# Substitutions in a minibinder for a Fur family regulator

Our target was a Fur family transcriptional regulator from Alphaproteobacteria.

Target sequence: MKQVGFAQHDHDACIARAMASAEAYCADNQLRFTPARRRVLEILLEEHRALGAYEVLERLKQEGRGSQPPVAYRCLDFLVTHGFVHRIERLNAFIACLQPHANHFPAFLICRVCDSVAETTSSPSKGLLGSAAKAAGFVIEQTVVEAVGICPDCRDSGVPS

Starting binder: QPFSFEEFEELFEKLYRRAGRNGSPEEIRLLRRFYRLWERNPDYNEYIFDILESFKNGDISRKEFEFFARDLEAYVERRRRRRRRRRRRQ

Backbone model:
């Protein structure tokens, strides 16, 4: 069962499984999963918050992997295009999907104070969107939901609105 | 730093001249935006240089050039907000 929460926890095994799944998906779909693309996905999986392109670049630089912004952006574009990563438009930032390709209906709960993100699954067929789609004869194949709020840690610290 | 102040000024000047020859006020506006980022954010000068050089060489489009400026501005603002939040907690 997938955990929904904002707290960071040790899940190196989780990351290893996500990386192995990404490798298998790329092999099955004849996609080049280059070392740069691997490392960018790993960086995003290691964080429980959305990272901008420049945060990814700073991490790569710290590791001695120096990368130019256009190159990093093209890695991120690859990862978004193939469903490994979601771009959060309001933050100009990226989050790795926990179950890419298996979760067609991800929902991201975003803390506006610390940028922490929790991923869960929505149920689009059962709400107002689902009813409107059915009335229009539209089959929903995928949705992505972004919800903004304040995480428990930031609420408990008394963060001003 | 991999470059000098003079190298930066030469790169900006070359791009300003090209934008003028092309009659592109949007490129001039974007170049001024990057110039301000460079002036105000010396810690990111390597990234700014790489973006400008890529644009000069035709490796990125004008649309990509604008996105990189906007994203850097957003990143700098998020770091300011985090610093302000840490000061209030102390």
């Amino acid at each position: 069962m997938k955990q929904v929460g904002f707290a960071q926890h040790d899940h190196d095994a989780c990351i290893a499984r996500a990386m192995a799944s990404a490798e298998a998906y790329c092999a099955d779909n004849q996609l080049r999963f280059t070392p740069a693309r691997r490392r960018v996905l790993e960086i995003l999986l290691e964080e429980h918050r959305a990272l901008g392109a420049y945060e990814v670049l700073e991490r790569l630089k710290q590791e001695g992997r120096g990368s130019q912004p256009p190159v990093a952006y093209r890695c991120l574009d690859f990862l978004v295009t193939h469903g490994f990563v979601h771009r959060i438009e309001r933050l100009n930032a990226f989050i790795a999907c926990l179950q890419p390709h298996a979760n067609h209906f991800p929902a991201f709960l975003i803390c506006r104070v610390c940028d922490s993100v929790a991923e869960t699954t929505s149920s689009p067929s059962k709400g107002l969107l689902g009813s409107a789609a059915k009335a229009a004869g539209f089959v929903i194949e995928q949705t992505v939901v972004e919800a903004v709020g304040i995480c428990p840690d930031c609420r408990d610290s008394g963060v001003p609105s | 730093q991999p470059f000098s102040f003079e190298e930066f000024e030469e790169l900006f000047e070359k791009l300003y001249r090209r934008a003028g020859r092309n009659g592109s006020p949007e490129e001039i506006r974007l170049l001024r935006r990057f110039y301000r980022l460079w002036e105000r954010n010396p810690d990111y000068n390597e990234y700014i240089f790489d973006i400008l050089e890529s644009f000069k060489n035709g490796d990125i489009s004008r649309k990509e050039f604008e996105f990189f400026a906007r994203d850097l501005e957003a990143y700098v603002e998020r770091r300011r907000r985090r610093r302000r939040r840490r000061r209030r907690r102390q």

All structures and binding effects here were computed, not measured, and could be mistaken.

## Lysine in place of Leu72, alanine in place of Arg82

We began in the binder's fourth helix. Leu72 rested against target Tyr54, while Arg82 paired with target Glu55 and Asp115, near the like-charged Arg49. In silico, lysine and alanine here lowered affinity. No reliable pose emerged, and either substitution could have been responsible.

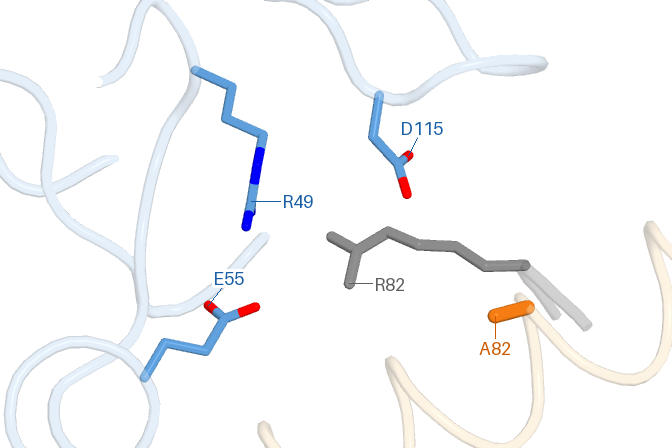
Alanine in place of Arg82 with target Arg49, Glu55 and Asp115; old side chains are gray, new ones orange and target residues blue. The close-ups each come from a single predicted structure, whose polar contacts are dashed; the text counts only contacts that most of the models share.

## Tyrosine in place of Glu64

Glu64, in the same helix, formed a salt bridge with target Arg74. In this binder, tyrosine left predicted binding about the same. Its ring met target Tyr73, perhaps offsetting the lost bridge. We kept the starting baseline.

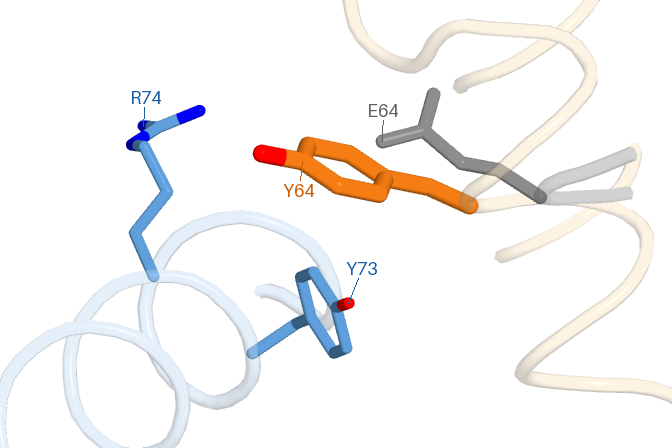
Tyrosine in place of Glu64, with target Tyr73 and Arg74.

## Alanine in place of Asp50

Asp50, in the third helix, lay against target Gln68. Built from the baseline, the alanine variant was predicted to be much the stronger binder, and became our new baseline.

Alanine settled against target Pro69, while binder Tyr44, Glu64 and Phe67 gained contact with target Tyr54, Tyr73 and Ala53, respectively. A small nonpolar group probably suited the proline's neighborhood better than a carboxylate, which is costly to strip of water.

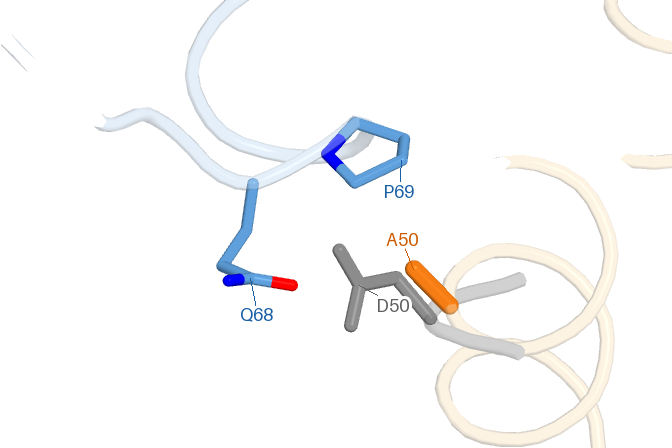
Alanine in place of Asp50, with target Gln68 and Pro69.

## Glutamate in place of Ile51, leucine in place of Asp71

Ile51, in the third helix, touched target Pro69. Asp71, in the fourth, sat against target Gly52 and Ala53 and hydrogen-bonded to the backbone of Ala53 and Tyr54. In silico, glutamate and leucine sharply lowered affinity.

The complex had no dependable pose. Charge beside the proline could have hurt, as could leucine's inability to make side-chain hydrogen bonds.

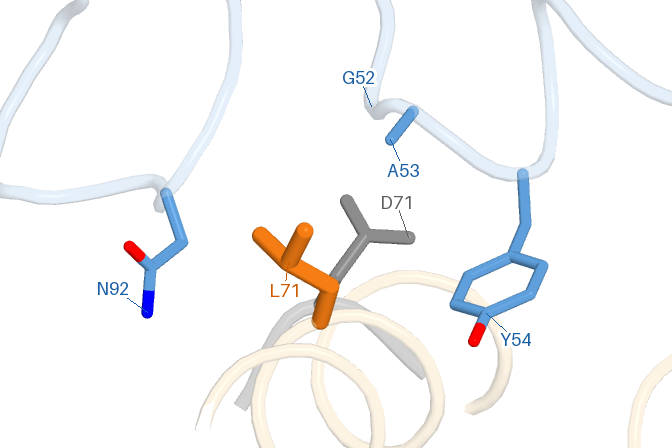
Leucine in place of Asp71, with target Gly52, Ala53, Tyr54 and Asn92.

## Methionine in place of Tyr75

Tyr75, in the fourth helix, leaned on target Tyr54 and Glu55. Here, methionine reduced predicted binding. It reached the same partners, and binder Arg79 even gained a salt bridge to target Glu58. Perhaps a rigid ring covered this surface better than a flexible chain.

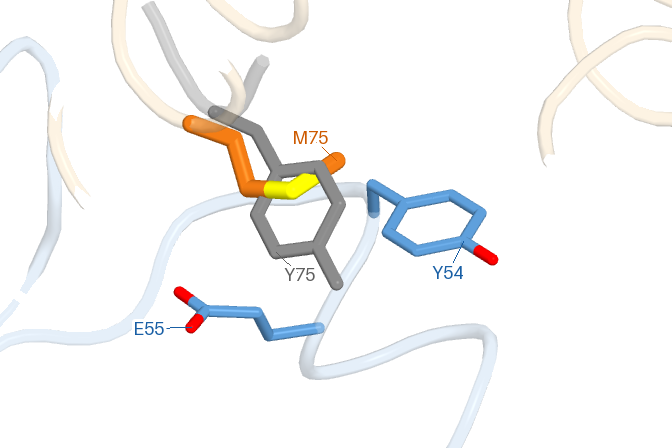
Methionine in place of Tyr75, with target Tyr54 and Glu55.

## Glutamine in place of Asp71, arginine in place of Leu72

Asp71 held the target backbone at Ala53 and Tyr54, and Leu72 now only grazed Tyr54. The glutamine and arginine variant was modelled as far weaker than the baseline.

The pose shifted. Glutamine bonded to target Ala53 and Asn92, arginine lay along Tyr54, and binder Tyr75 lost that ring. Both designs that replaced Asp71 suffered, suggesting that its short carboxylate suited this backbone, although neither changed it alone.

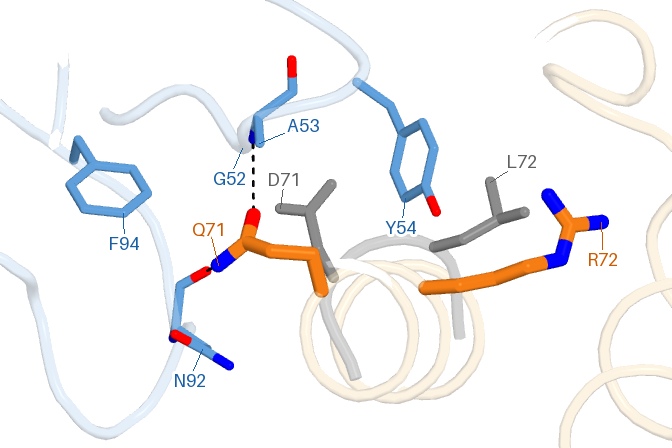
Glutamine in place of Asp71 and arginine in place of Leu72, with target Gly52, Ala53, Tyr54, Asn92 and Phe94.

## Lysine in place of Arg81

Arg81, late in the fourth helix, just brushed target Asp115. In silico, lysine lowered affinity. It kept the charge but found no lasting contact, so arginine's longer reach may have mattered.

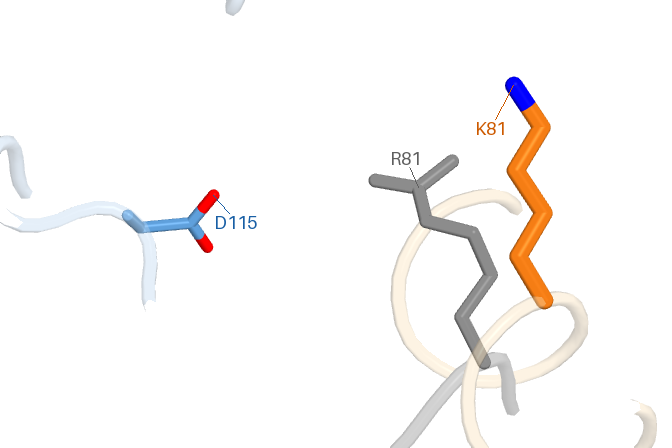
Lysine in place of Arg81, with target Asp115.

## Asparagine in place of Ser54, glutamate in place of Asp59

Ser54, in the third helix, touched target Pro70, and Asp59, in the following loop, made a backbone hydrogen bond with target Arg74. In this binder, asparagine and glutamate together boosted predicted binding, and we carried both forward as the baseline.

Both old contacts survived, and asparagine added a hydrogen bond to target Gln68. That amide pairing was a plausible explanation, but neither substitution was tested separately.

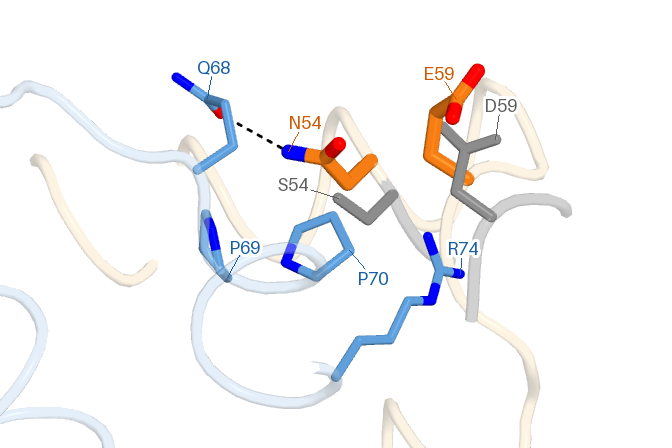
Asparagine in place of Ser54 and glutamate in place of Asp59, with target Gln68, Pro69, Pro70 and Arg74.

## Tyrosine in place of Glu64, revisited

By now, Glu64 both touched target Tyr73 and paired with Arg74. Built from this baseline, the tyrosine variant was predicted to be much the weaker binder.

The ring touched Tyr73, and binder Glu59 picked up a salt bridge to Arg74. Why the difference from before? Possibly tyrosine had earlier traded the bridge for a new contact, whereas now it gave up the bridge for a contact glutamate already made.

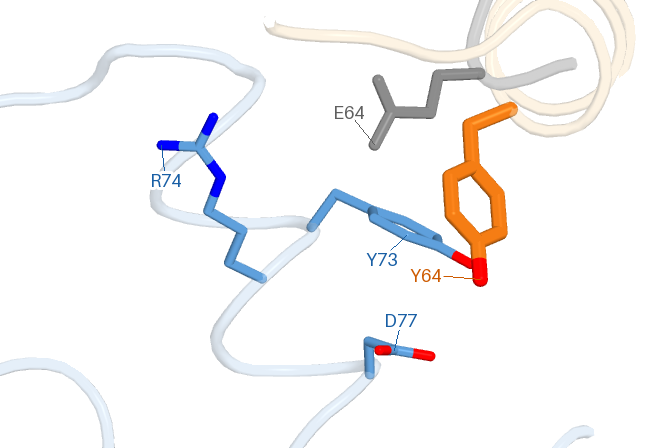
Tyrosine in place of Glu64, with target Tyr73, Arg74 and Asp77.

## Valine in place of Ile60

Ile60, in the loop before the fourth helix, rested on target Pro70. In silico, valine lowered affinity. It still met the proline, but being one carbon smaller, probably covered it less fully.

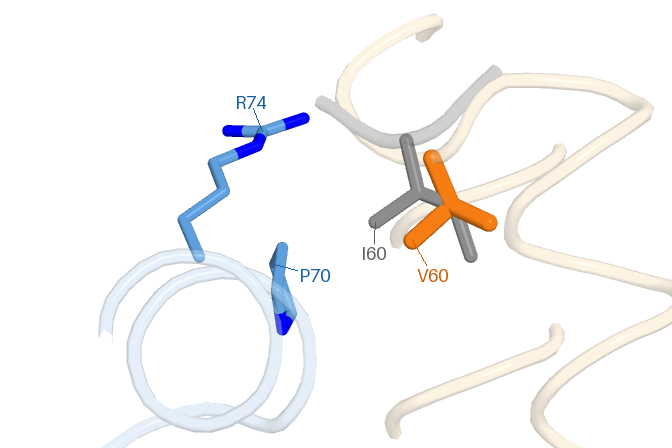
Valine in place of Ile60, with target Pro70 and Arg74.

## Leucine in place of Phe68

Phe68, in the fourth helix, nestled against target Pro69 and Tyr73. Here, leucine greatly reduced predicted binding.

It kept both partners and added target Pro70 and a backbone hydrogen bond with Tyr54. However, binder Tyr44, Ala50 and Phe67 lost their contacts with target Tyr54, Pro69 and Ala53. The flat ring may have helped seat the surrounding interface.

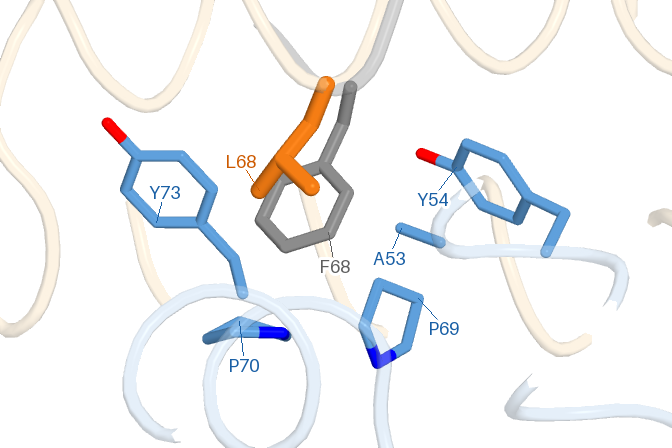
Leucine in place of Phe68, with target Ala53, Tyr54, Pro69, Pro70 and Tyr73.

## Asparagine in place of Ser24, serine in place of Ala74

Ser24, in a loop, had no regular target partner, and Ala74, in the fourth helix, skimmed target Leu91 and Asn92. The asparagine and serine variant was modelled as neither stronger nor weaker, so the baseline stayed. Asn24 remained out of contact. Ser74 hydrogen-bonded to target Asn92, perhaps merely replacing a bond to water.

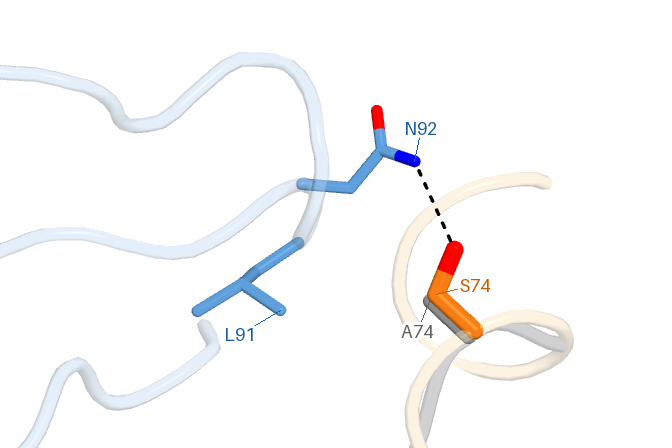
Serine in place of Ala74, with target Leu91 and Asn92.

## Arginine in place of Glu26, alanine in place of Asn45

Neither Glu26, in the second helix, nor Asn45, in the third, consistently touched the target. In silico, arginine and alanine sharply lowered affinity.

The new residues made no steady contact either, yet binder Tyr44, Ala50 and Glu64 slipped off target Tyr54, Pro69 and Tyr73. The contacts did not reveal how the substitutions caused this.

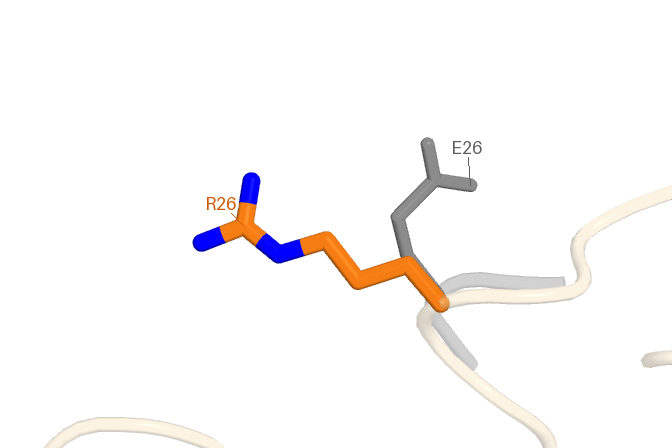
Arginine in place of Glu26, with the old binder laid onto the new pose and no target residue near enough to draw.

## Tyrosine in place of Glu46

Glu46, in the third helix, formed a salt bridge with target Lys61. In this binder, tyrosine greatly reduced predicted binding. It only glanced off target Gly66, Ser67 and Gln68, and binder Tyr44, Ala50 and Glu64 slipped as in the previous design. The charge pair may have held this helix in position.

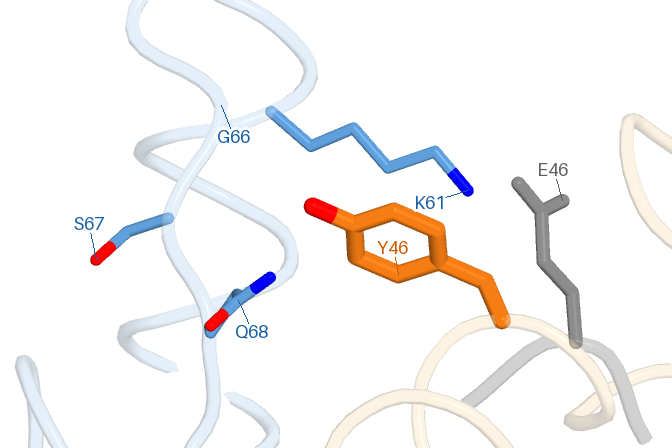
Tyrosine in place of Glu46, with target Lys61, Gly66, Ser67 and Gln68.

## Glutamine in place of Arg18, serine in place of Ala74

Arg18, in the first helix, had no stable target contact, and Ala74 lay at the fringe of target Leu91 and Asn92. The glutamine and serine variant was predicted to bind about as well as the baseline, which we kept. Gln18 found no partner and Ser74 stayed marginal, suggesting that its earlier hydrogen bond was weak.

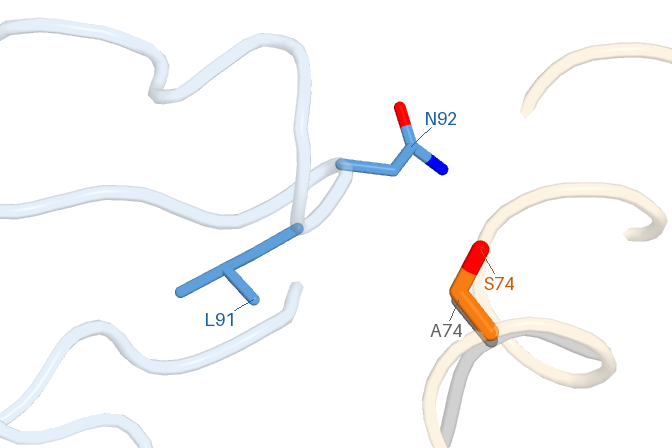
Serine in place of Ala74, with target Leu91 and Asn92.

## The resulting design and the target's preferences

The best design carried alanine in place of Asp50, asparagine in place of Ser54 and glutamate in place of Asp59. It was predicted to bind far better than the start, with a confidently modelled interface.

Final binder: QPFSFEEFEELFEKLYRRAGRNGSPEEIRLLRRFYRLWERNPDYNEYIFAILENFKNGEISRKEFEFFARDLEAYVERRRRRRRRRRRRQ

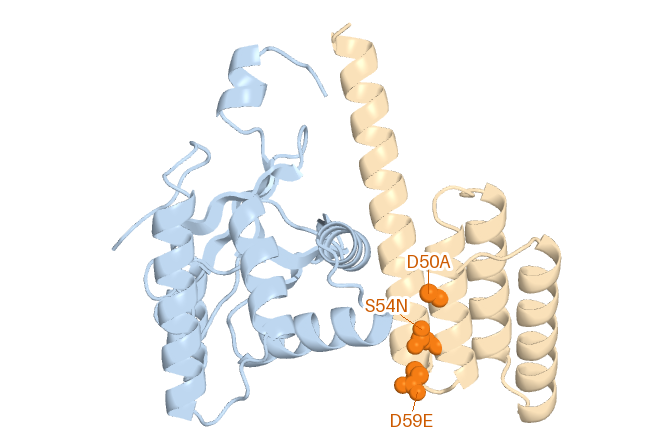
The whole final complex, with the target pale blue, the binder pale orange and side chains that differ from the start as orange spheres.

So what did this target want? The predictions favored nonpolar cover for its Pro69 and Pro70: small alanine at binder position 50, and isoleucines at 51 and 60. Around target Tyr54 and Tyr73, they favored aromatic rings, particularly binder Phe68 and Tyr75, accompanied by Tyr44, Tyr47 and Phe67.

They also favored well-placed polar partners: binder Glu46 for target Lys61, Glu64 for Arg74, and Arg81 for Asp115, with Arg78 pairing with Glu55. Less certainly, they supported binder Asp71 against the target backbone and Asn54 beside Gln68, introduced together with Glu59.

They argued against aspartate at binder position 50, aliphatic replacements for the rings at 68 and 75, shorter side chains at 60 and 81, and tyrosine at 46 or, in the improved binder, 64. Even residues away from the interface could not be assumed safe to change.